Researcher: The target is a bacterial thioredoxin-like fold domain-containing protein: MVKVEVFSSPGCGKCAQAKNMLKTIVEEMGQGRITWRDVNILEEMDYAVELGVMSSPAIAIDGKLAFSSLPSPDKLRTELGKRLV

The starting nanobody, numbered sequentially along its chain, is: EVQLVESGGRLVRTGGSLRLSCAASGFTFSDSVMGWFRQAPGKEREVVAAIDGGGNPIWHADFVKGRFTISRDNAKNTVYLQMNSLKPEDTAVYYCAALLVDDDGYGYWYWGQGTQVTVSS

Folding the sequences together gives this model.
Amino acid sequence: MVKVEVFSSPGCGKCAQAKNMLKTIVEEMGQGRITWRDVNILEEMDYAVELGVMSSPAIAIDGKLAFSSLPSPDKLRTELGKRLV
Amino acid sequence: EVQLVESGGRLVRTGGSLRLSCAASGFTFSDSVMGWFRQAPGKEREVVAAIDGGGNPIWHADFVKGRFTISRDNAKNTVYLQMNSLKPEDTAVYYCAALLVDDDGYGYWYWGQGTQVTVSS
């Protein structure tokens, strides 16, 4: 089971659309093998800092920071594909 | 240019008290979420406390609950950490940090250079 966590700040208006598009891709690609969790960095500040989140939104995969900003759909598919062998 | 300058770190005895200050410039201070973080030798940086722009504390670490209090003075662009009942395990470099969020909701963390707190037995 691959764990995808997206870190964001309150008030993510325009970035929410990009985030939702990526969520859809993750759910379609995973076919039950990927979990998606939205992380509010103000509620889990200790976890965000431990992973080195320096900007939001950011994406961690399996508890390690993978993207310090939202990637293109193709980049996300490539990185997830490495884990879904 | 965002600048965060911590001060007040020094050597204190176990059971002592210390007040850290962080002077902020280069952004609208009253809109920011401010935090105190620490890093002990050989350890990862950890969150100590955080406060919203209105002066309401929004986060405290379990390990410091009841002993440390975060506050801010928006007229002086300064955030504080009052540290009481200090223990040797509180020895660390303490960092001030700001979370700034743009109009589109994108957030960016900015960090100070840190101030050393050493608690002797």
């Amino acid at each position: 089971m691959v764990k995808v966590e997206v870190f964001s700040s309150p008030g993510c208006g325009k970035c929410a659309q990009a985030k939702n598009m990526l969520k859809t891709i993750v759910e379609e690609m995973g076919q039950g093998r990927i979990t998606w969790r939205d992380v509010n960095i103000l509620e889990e500040m200790d976890y965000a800092v431990e992973l080195g989140v320096m900007s939001s939104p950011a994406i961690a995969i399996d508890g390690k920071l993978a993207f310090s900003s939202l990637p293109s759909p193709d980049k996300l598919r490539t990185e997830l594909g490495k884990r879904l062998v | 240019e965002v600048q965060l300058v911590e001060s007040g770190g020094r050597l204190v005895r176990t059971g002592g008290s210390l007040r850290l200050s962080c002077a902020a410039s280069g952004f609208t201070f009253s809109d920011s979420v401010m935090g105190w973080f620490r890093q002990a030798p050989g350890k990862e940086r950890e969150v100590v406390a955080a406060i919203d722009g209105g002066g309401n504390p929004i986060w405290h670490a379990d390990f410091v609950k009841g002993r440390f209090t975060i506050s801010r003075d928006n007229a002086k662009n300064t955030v504080y950490l009052q540290m009481n009942s200090l223990k040797p395990e509180d020895t660390a470099v303490y960092y001030c940090a700001a979370l700034l969020v743009d109009d589109d909701g994108y957030g960016y963390w900015y960090w100070g250079q840190g101030t050393q707190v050493t608690v002797s037995s």

Modeller: All structures and binding outcomes here are computed predictions, and none has been measured.

Researcher: What do V33W in the binder's CDR1 and G107I in CDR3 do?

Modeller: They are predicted to weaken binding, so the starting design remains the incumbent, the best so far. Both add hydrophobic bulk, but neither design has a reliable placement on the target, so contacts cannot explain the loss.

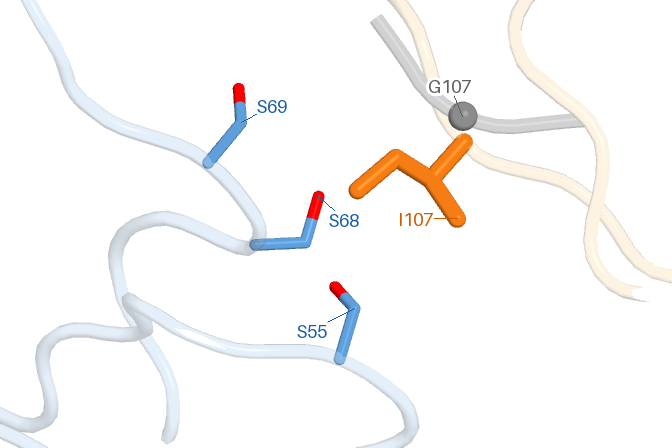
G107I near target S55, S68 and S69, with the old binder laid onto the new pose, the old side chain gray, the new one orange and target residues blue. Each close-up shows one of several predicted models, with close polar atoms joined by dashes; the discussion ignores those that don't recur across predictions.

Researcher: And V33I alone?

Modeller: Predicted affinity is about the same, and the edit is not kept. Isoleucine lengthens the branched side chain by one carbon, and the binder's position stays uncertain.

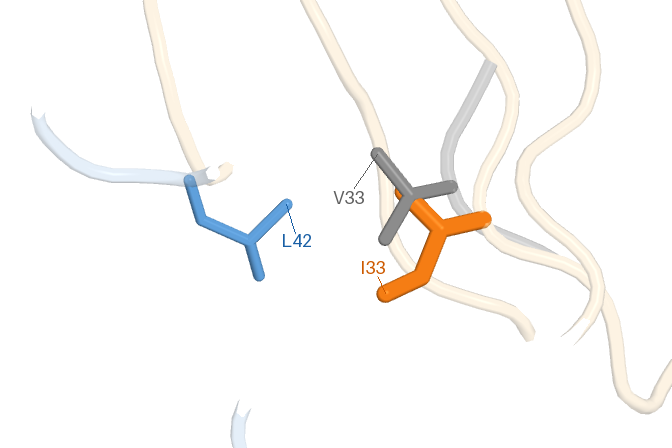
V33I beside target L42.

Researcher: What about D104I with Y108Q, both in CDR3?

Modeller: This variant is roughly level with the incumbent by the score and does not replace it. A negative charge and an aromatic ring are removed, with no dependable binding geometry before or after.

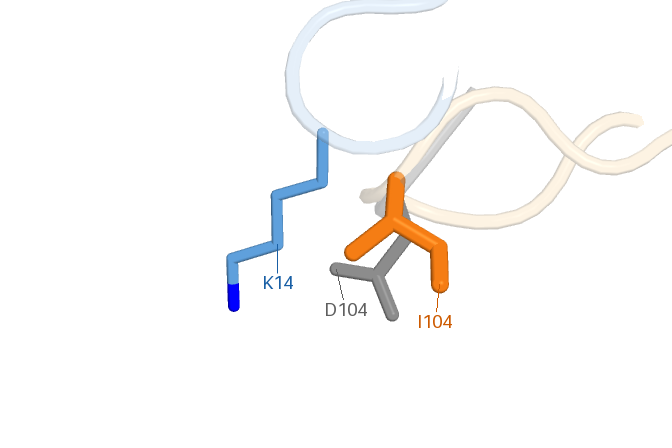
D104I beside target K14.

Researcher: How do G105I and Y106I fare in that loop?

Modeller: They are predicted to destabilize the complex and are dropped. Adjacent branched residues might restrict the loop's shape, but there are no trustworthy contacts to check this against.

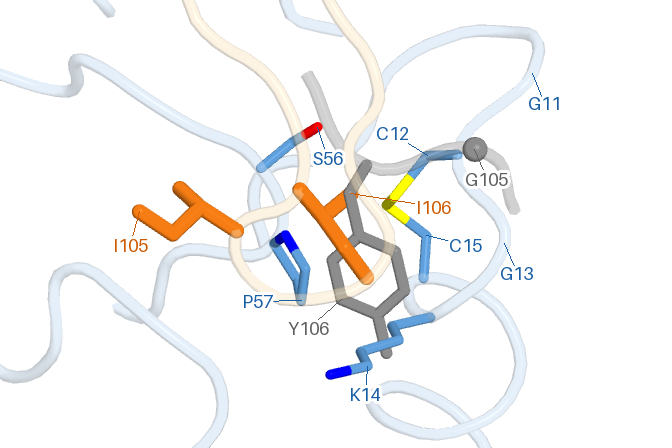
Y106I and G105I among target G11, C12, G13, K14, C15, S56 and P57.

Researcher: What does D104E do?

Modeller: It leaves predicted binding essentially unchanged, so aspartate stays. Glutamate carries the same charge one carbon farther out, and how the binder sits remains unresolved.

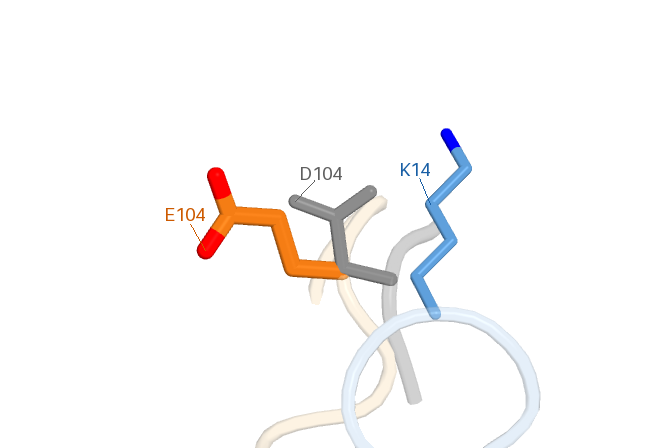
D104E beside target K14.

Researcher: And W59E in CDR2, together with D104L?

Modeller: Predicted affinity is lower, and neither is kept. One edit trades a large aromatic for an acid, the other an acid for a hydrophobe. Without a credible pose, the cause is unclear.

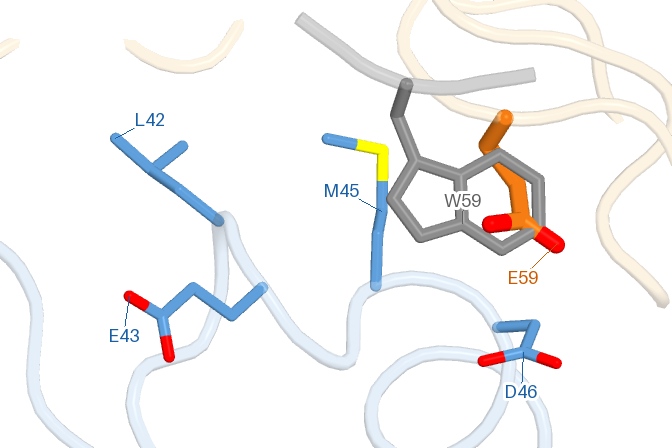
W59E near target L42, E43, M45 and D46.

Researcher: What happens with G105P and G107A?

Modeller: The variant is predicted to bind more weakly, leaving the starting design in place. Replacing both glycines narrows the backbone shapes open to CDR3, which may matter, though the placement is again too uncertain to tell.

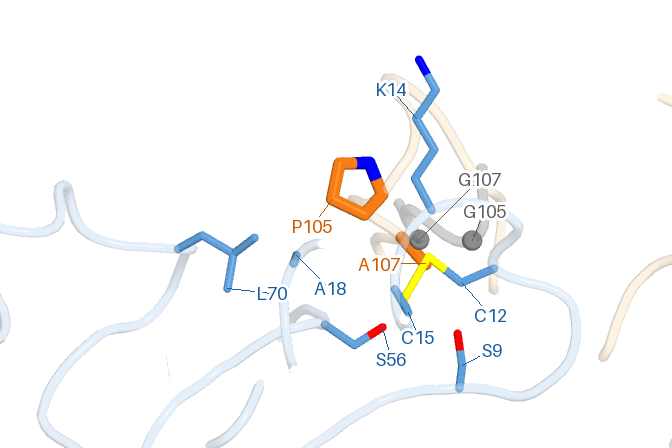
G105P and G107A near target S9, C12, K14, S56 and L70, with the old binder laid onto the new pose.

Researcher: How about G107Y with Y108K?

Modeller: The pair is predicted to strengthen binding and gives a new incumbent. The binder now has a well-defined pose. Its Y107 rests against target G11 and C12 and forms a backbone-to-backbone hydrogen bond with target S56, while its K108 lies against target S55. CDR3 thus bridges two target loops, which plausibly anchors it. The edits arrive together, so neither can take the credit alone.

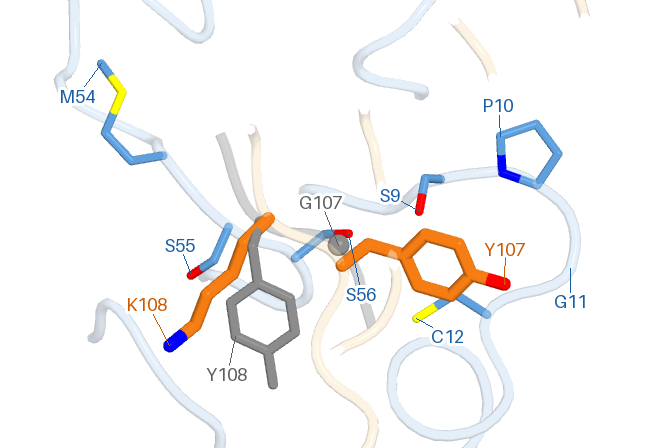
G107Y and Y108K among target S9, P10, G11, C12, M54, S55 and S56.

Researcher: On that incumbent, what do D104E and Y106W do?

Modeller: They are predicted to destabilize the complex greatly and are discarded. In the incumbent, the backbone of binder D104 hydrogen-bonds to target K14. Binder Y106 nestles among target K14, P57 and S69 and hydrogen-bonds to the backbone of target L70. The variant loses its defined pose. Tryptophan is larger and lacks tyrosine's hydroxyl, so it may fit poorly, though D104E could also contribute.

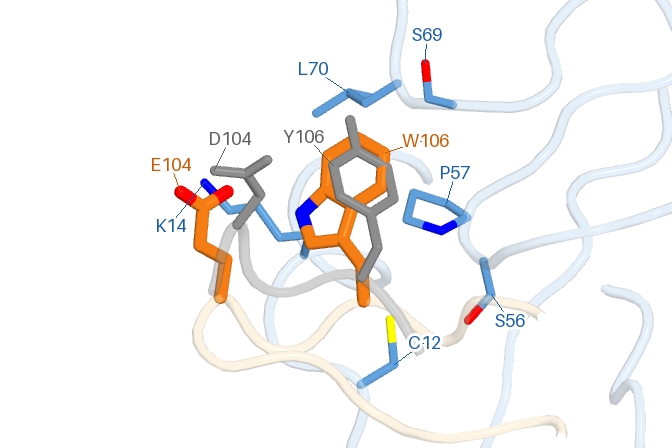
Y106W and D104E near target C12, K14, S56, P57, S69 and L70.

Researcher: And G105H with Y106L?

Modeller: Predicted affinity is far lower, so the incumbent stands. Binder G105 only grazes target C12 and K14, but there may be little room for a histidine ring. Leucine at binder position 106 gives up both the aromatic face and the hydroxyl that reaches the target backbone. Either edit could explain why the variant cannot be placed reliably.

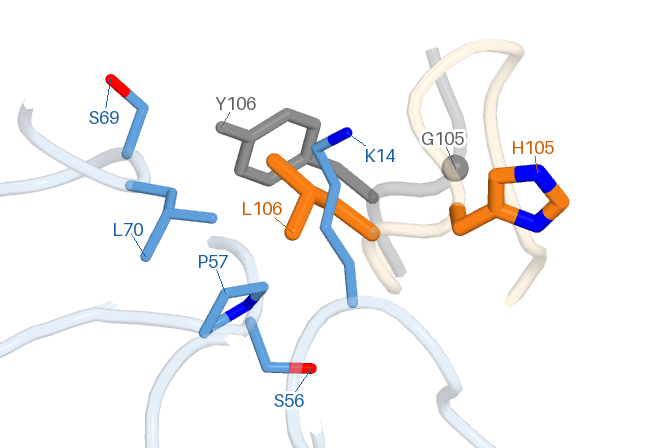
Y106L and G105H near target K14, S56, P57, S69 and L70, with the variant laid onto the earlier design's pose.

Researcher: What comes of W59K and Y107L?

Modeller: This variant is inferior by the score and is set aside. Binder W59 lies against M45 and D46 on a target helix, while binder Y107 covers target G11 and C12. With both rings replaced, the pose becomes uncertain. Lysine might seem a natural partner for target D46, but any attraction appears insufficient to offset what the pair removes.

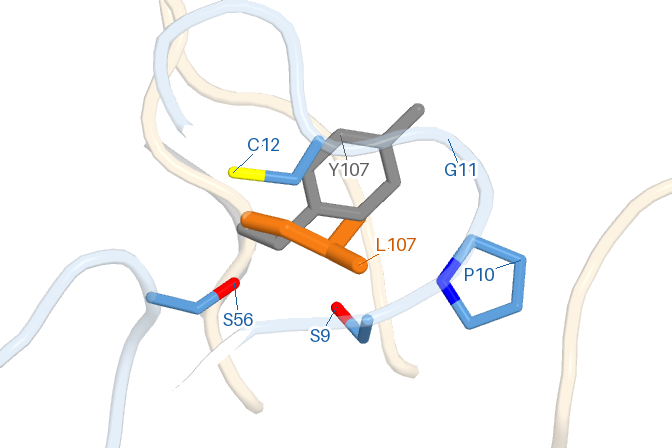
Y107L near target S9, P10, G11, C12 and S56.

Researcher: What about P57I in the binder's CDR2?

Modeller: It is predicted to weaken binding, so this variant is dropped. Binder P57 has no consistent contact with the target, yet the isoleucine variant loses the settled pose. Contacts do not explain this; proline may help shape the loop in this design.

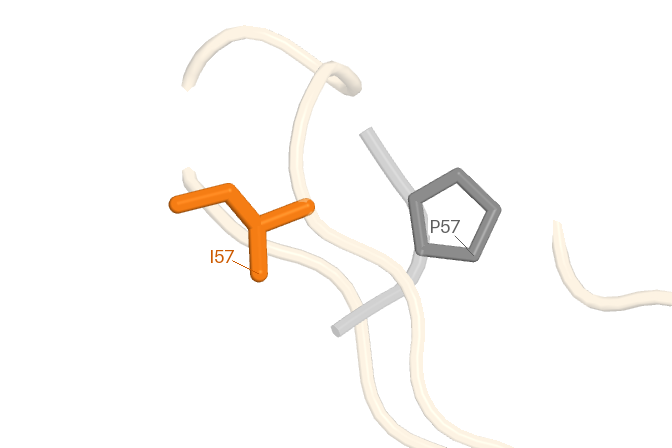
Binder P57I, with the variant laid onto the earlier design's pose and no target residue close enough to draw.

Researcher: And W59D with L99I in CDR3?

Modeller: The variant is predicted to bind more weakly, and neither edit is kept. The incumbent sets W59 against target M45 and D46, and L99 against target I41; the variant has no dependable pose. Aspartate removes the broad ring and could repel target D46, while isoleucine moves a branch closer to the backbone. Their effects cannot be separated.

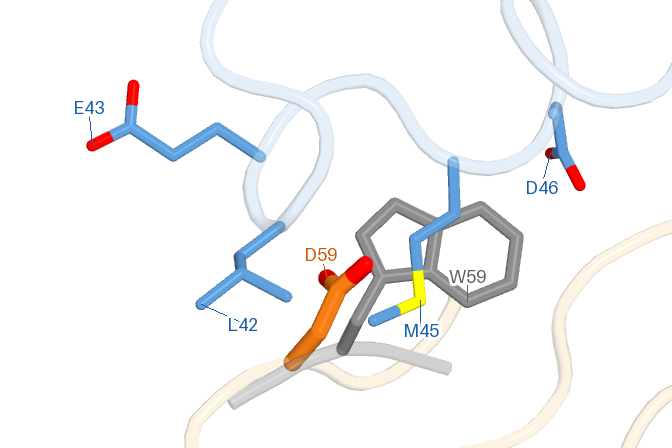
W59D near target L42, E43, M45 and D46.

Researcher: How does D104G fare?

Modeller: Predicted affinity is lower, so aspartate is retained. Binder D104 bonds to target K14 through its backbone, which glycine could also do, yet the placement becomes unreliable. That contact alone does not account for the loss, though added loop flexibility might.

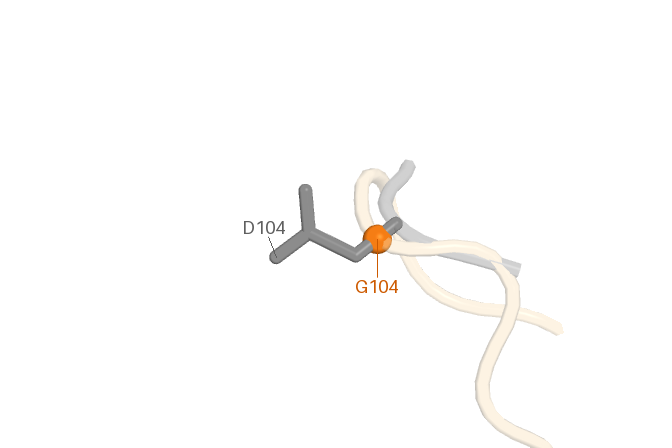
D104G, with no target residue close enough to draw.

Researcher: What does Y107T do?

Modeller: It is predicted to stabilize the complex and is carried forward. Binder T107 gives up tyrosine's contact with target G11 and C12, keeps the backbone bond to target S56, and adds a hydrogen bond to target S9. Elsewhere, binder G105 gains backbone-to-backbone bonds with target G13 and K14, and binder W109 meets target M54. The smaller, polar residue may let CDR3 settle closer to the target's backbone.

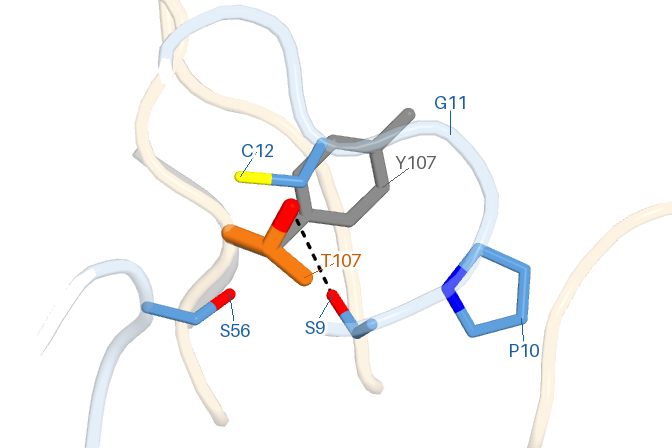
Y107T near target S9, P10, G11, C12 and S56.

Researcher: And binder P57I combined with T107G?

Modeller: This variant is predicted to bind more tightly and becomes the incumbent. Binder I57 presses against target L42 and E43, adding a hydrophobic contact with the helix that proline lacks. Binder G107 loses threonine's bond to target S9, but keeps its backbone pairing with target S56 and makes a further backbone hydrogen bond to that residue.

The wider interface shifts too. Binder W59 gains a hydrogen bond to target D46 and contact with target V49, while framework F37 moves from target V49 to M54. Binder A50 leaves target M45, and binder L99 leaves target I41. Since P57I alone is predicted to weaken the Y107 design, its effect may depend on how CDR3 sits, or T107G may supply the gain.

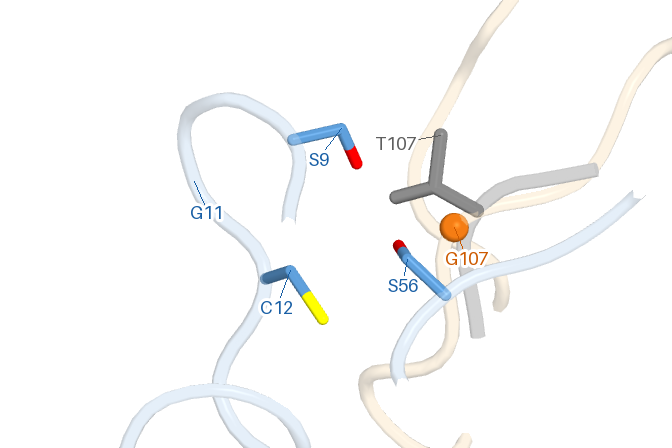
T107G near target S9, G11, C12 and S56.

Researcher: What happens with I57L and W59F in CDR2?

Modeller: They are predicted to weaken binding, and the incumbent stays. Binder L57 still touches target L42 and E43, and binder F59 still meets target M45 and D46. However, the contact with target V49 and the hydrogen bond to target D46 disappear. Phenylalanine is smaller and lacks tryptophan's ring NH, a plausible cause, although I57L is not ruled out.

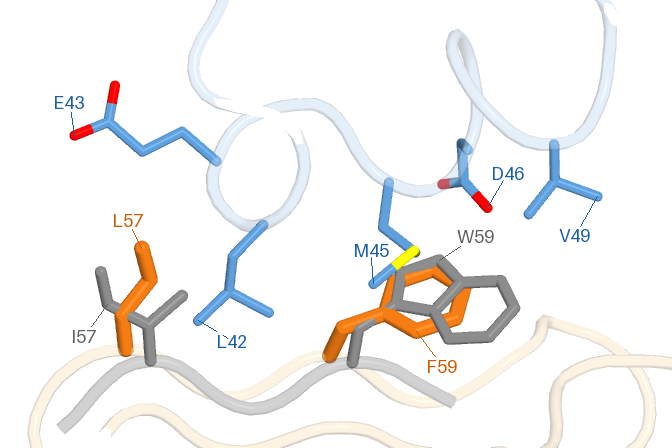
W59F and I57L near target L42, E43, M45, D46 and V49.

Researcher: And V101T with G105E in CDR3?

Modeller: The variant is far inferior by the score and is discarded. In the incumbent, binder V101 rests on target G11, and binder G105 pairs with the backbone of target G13 and K14. After the edits, no reliable pose remains. Threonine makes a nonpolar contact polar, and glutamate may crowd the close backbone approach despite the positive charge of target K14 nearby.

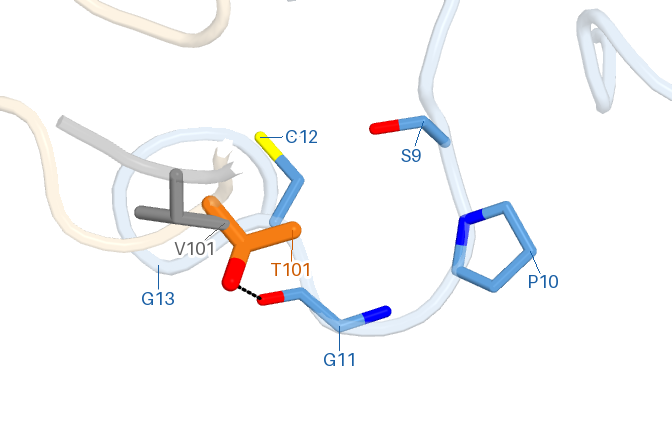
V101T near target S9, P10, G11, C12 and G13.

Researcher: Which design is best overall?

Modeller: It is the incumbent produced by P57I with T107G: EVQLVESGGRLVRTGGSLRLSCAASGFTFSDSVMGWFRQAPGKEREVVAAIDGGGNIIWHADFVKGRFTISRDNAKNTVYLQMNSLKPEDTAVYYCAALLVDDDGYGKWYWGQGTQVTVSS

Its predicted affinity is far higher than the starting design's, and its interface is modelled with confidence. Because binder position 107 returns to glycine, only P57I and Y108K distinguish it from the start. Binder K108 is not among the final contacts, so its role remains unexplained.

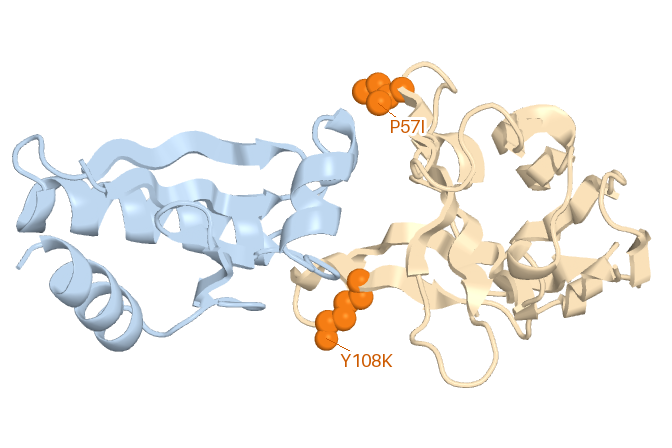
The whole final complex, with the target pale blue, the binder pale orange and side chains that differ from the start as orange spheres.

Researcher: What does this target want from a binder?

Modeller: The predictions favor a CDR3 that hydrogen-bonds closely to the target's backbone, with glycine at binder position 105 against target G13 and K14, and at 107 against target S56. Threonine also suits position 107, where it outranks tyrosine. Between them, binder Y106 supplies an aromatic ring for target K14, P57, S69 and L70. Hydrophobic binder residues flank this stretch: L99 at target S9, V101 at target G11, and W109 and F37 at target M54.

Along the target helix, they favor tryptophan at binder position 59, which spans target M45, D46 and V49 and can donate a hydrogen bond. Branched hydrophobes surround it, with binder I57 at target L42 and E43, binder V33 at target L42, and binder V47 at target M45. Binder D62 sits near the like charge of target D46, a possible liability that no variant tests.

The predictions argue against larger residues at binder position 105, replacing Y106 or W59, and glycine at 104. Only the last of these cautions rests on a single edit; the others are inferred from pairs.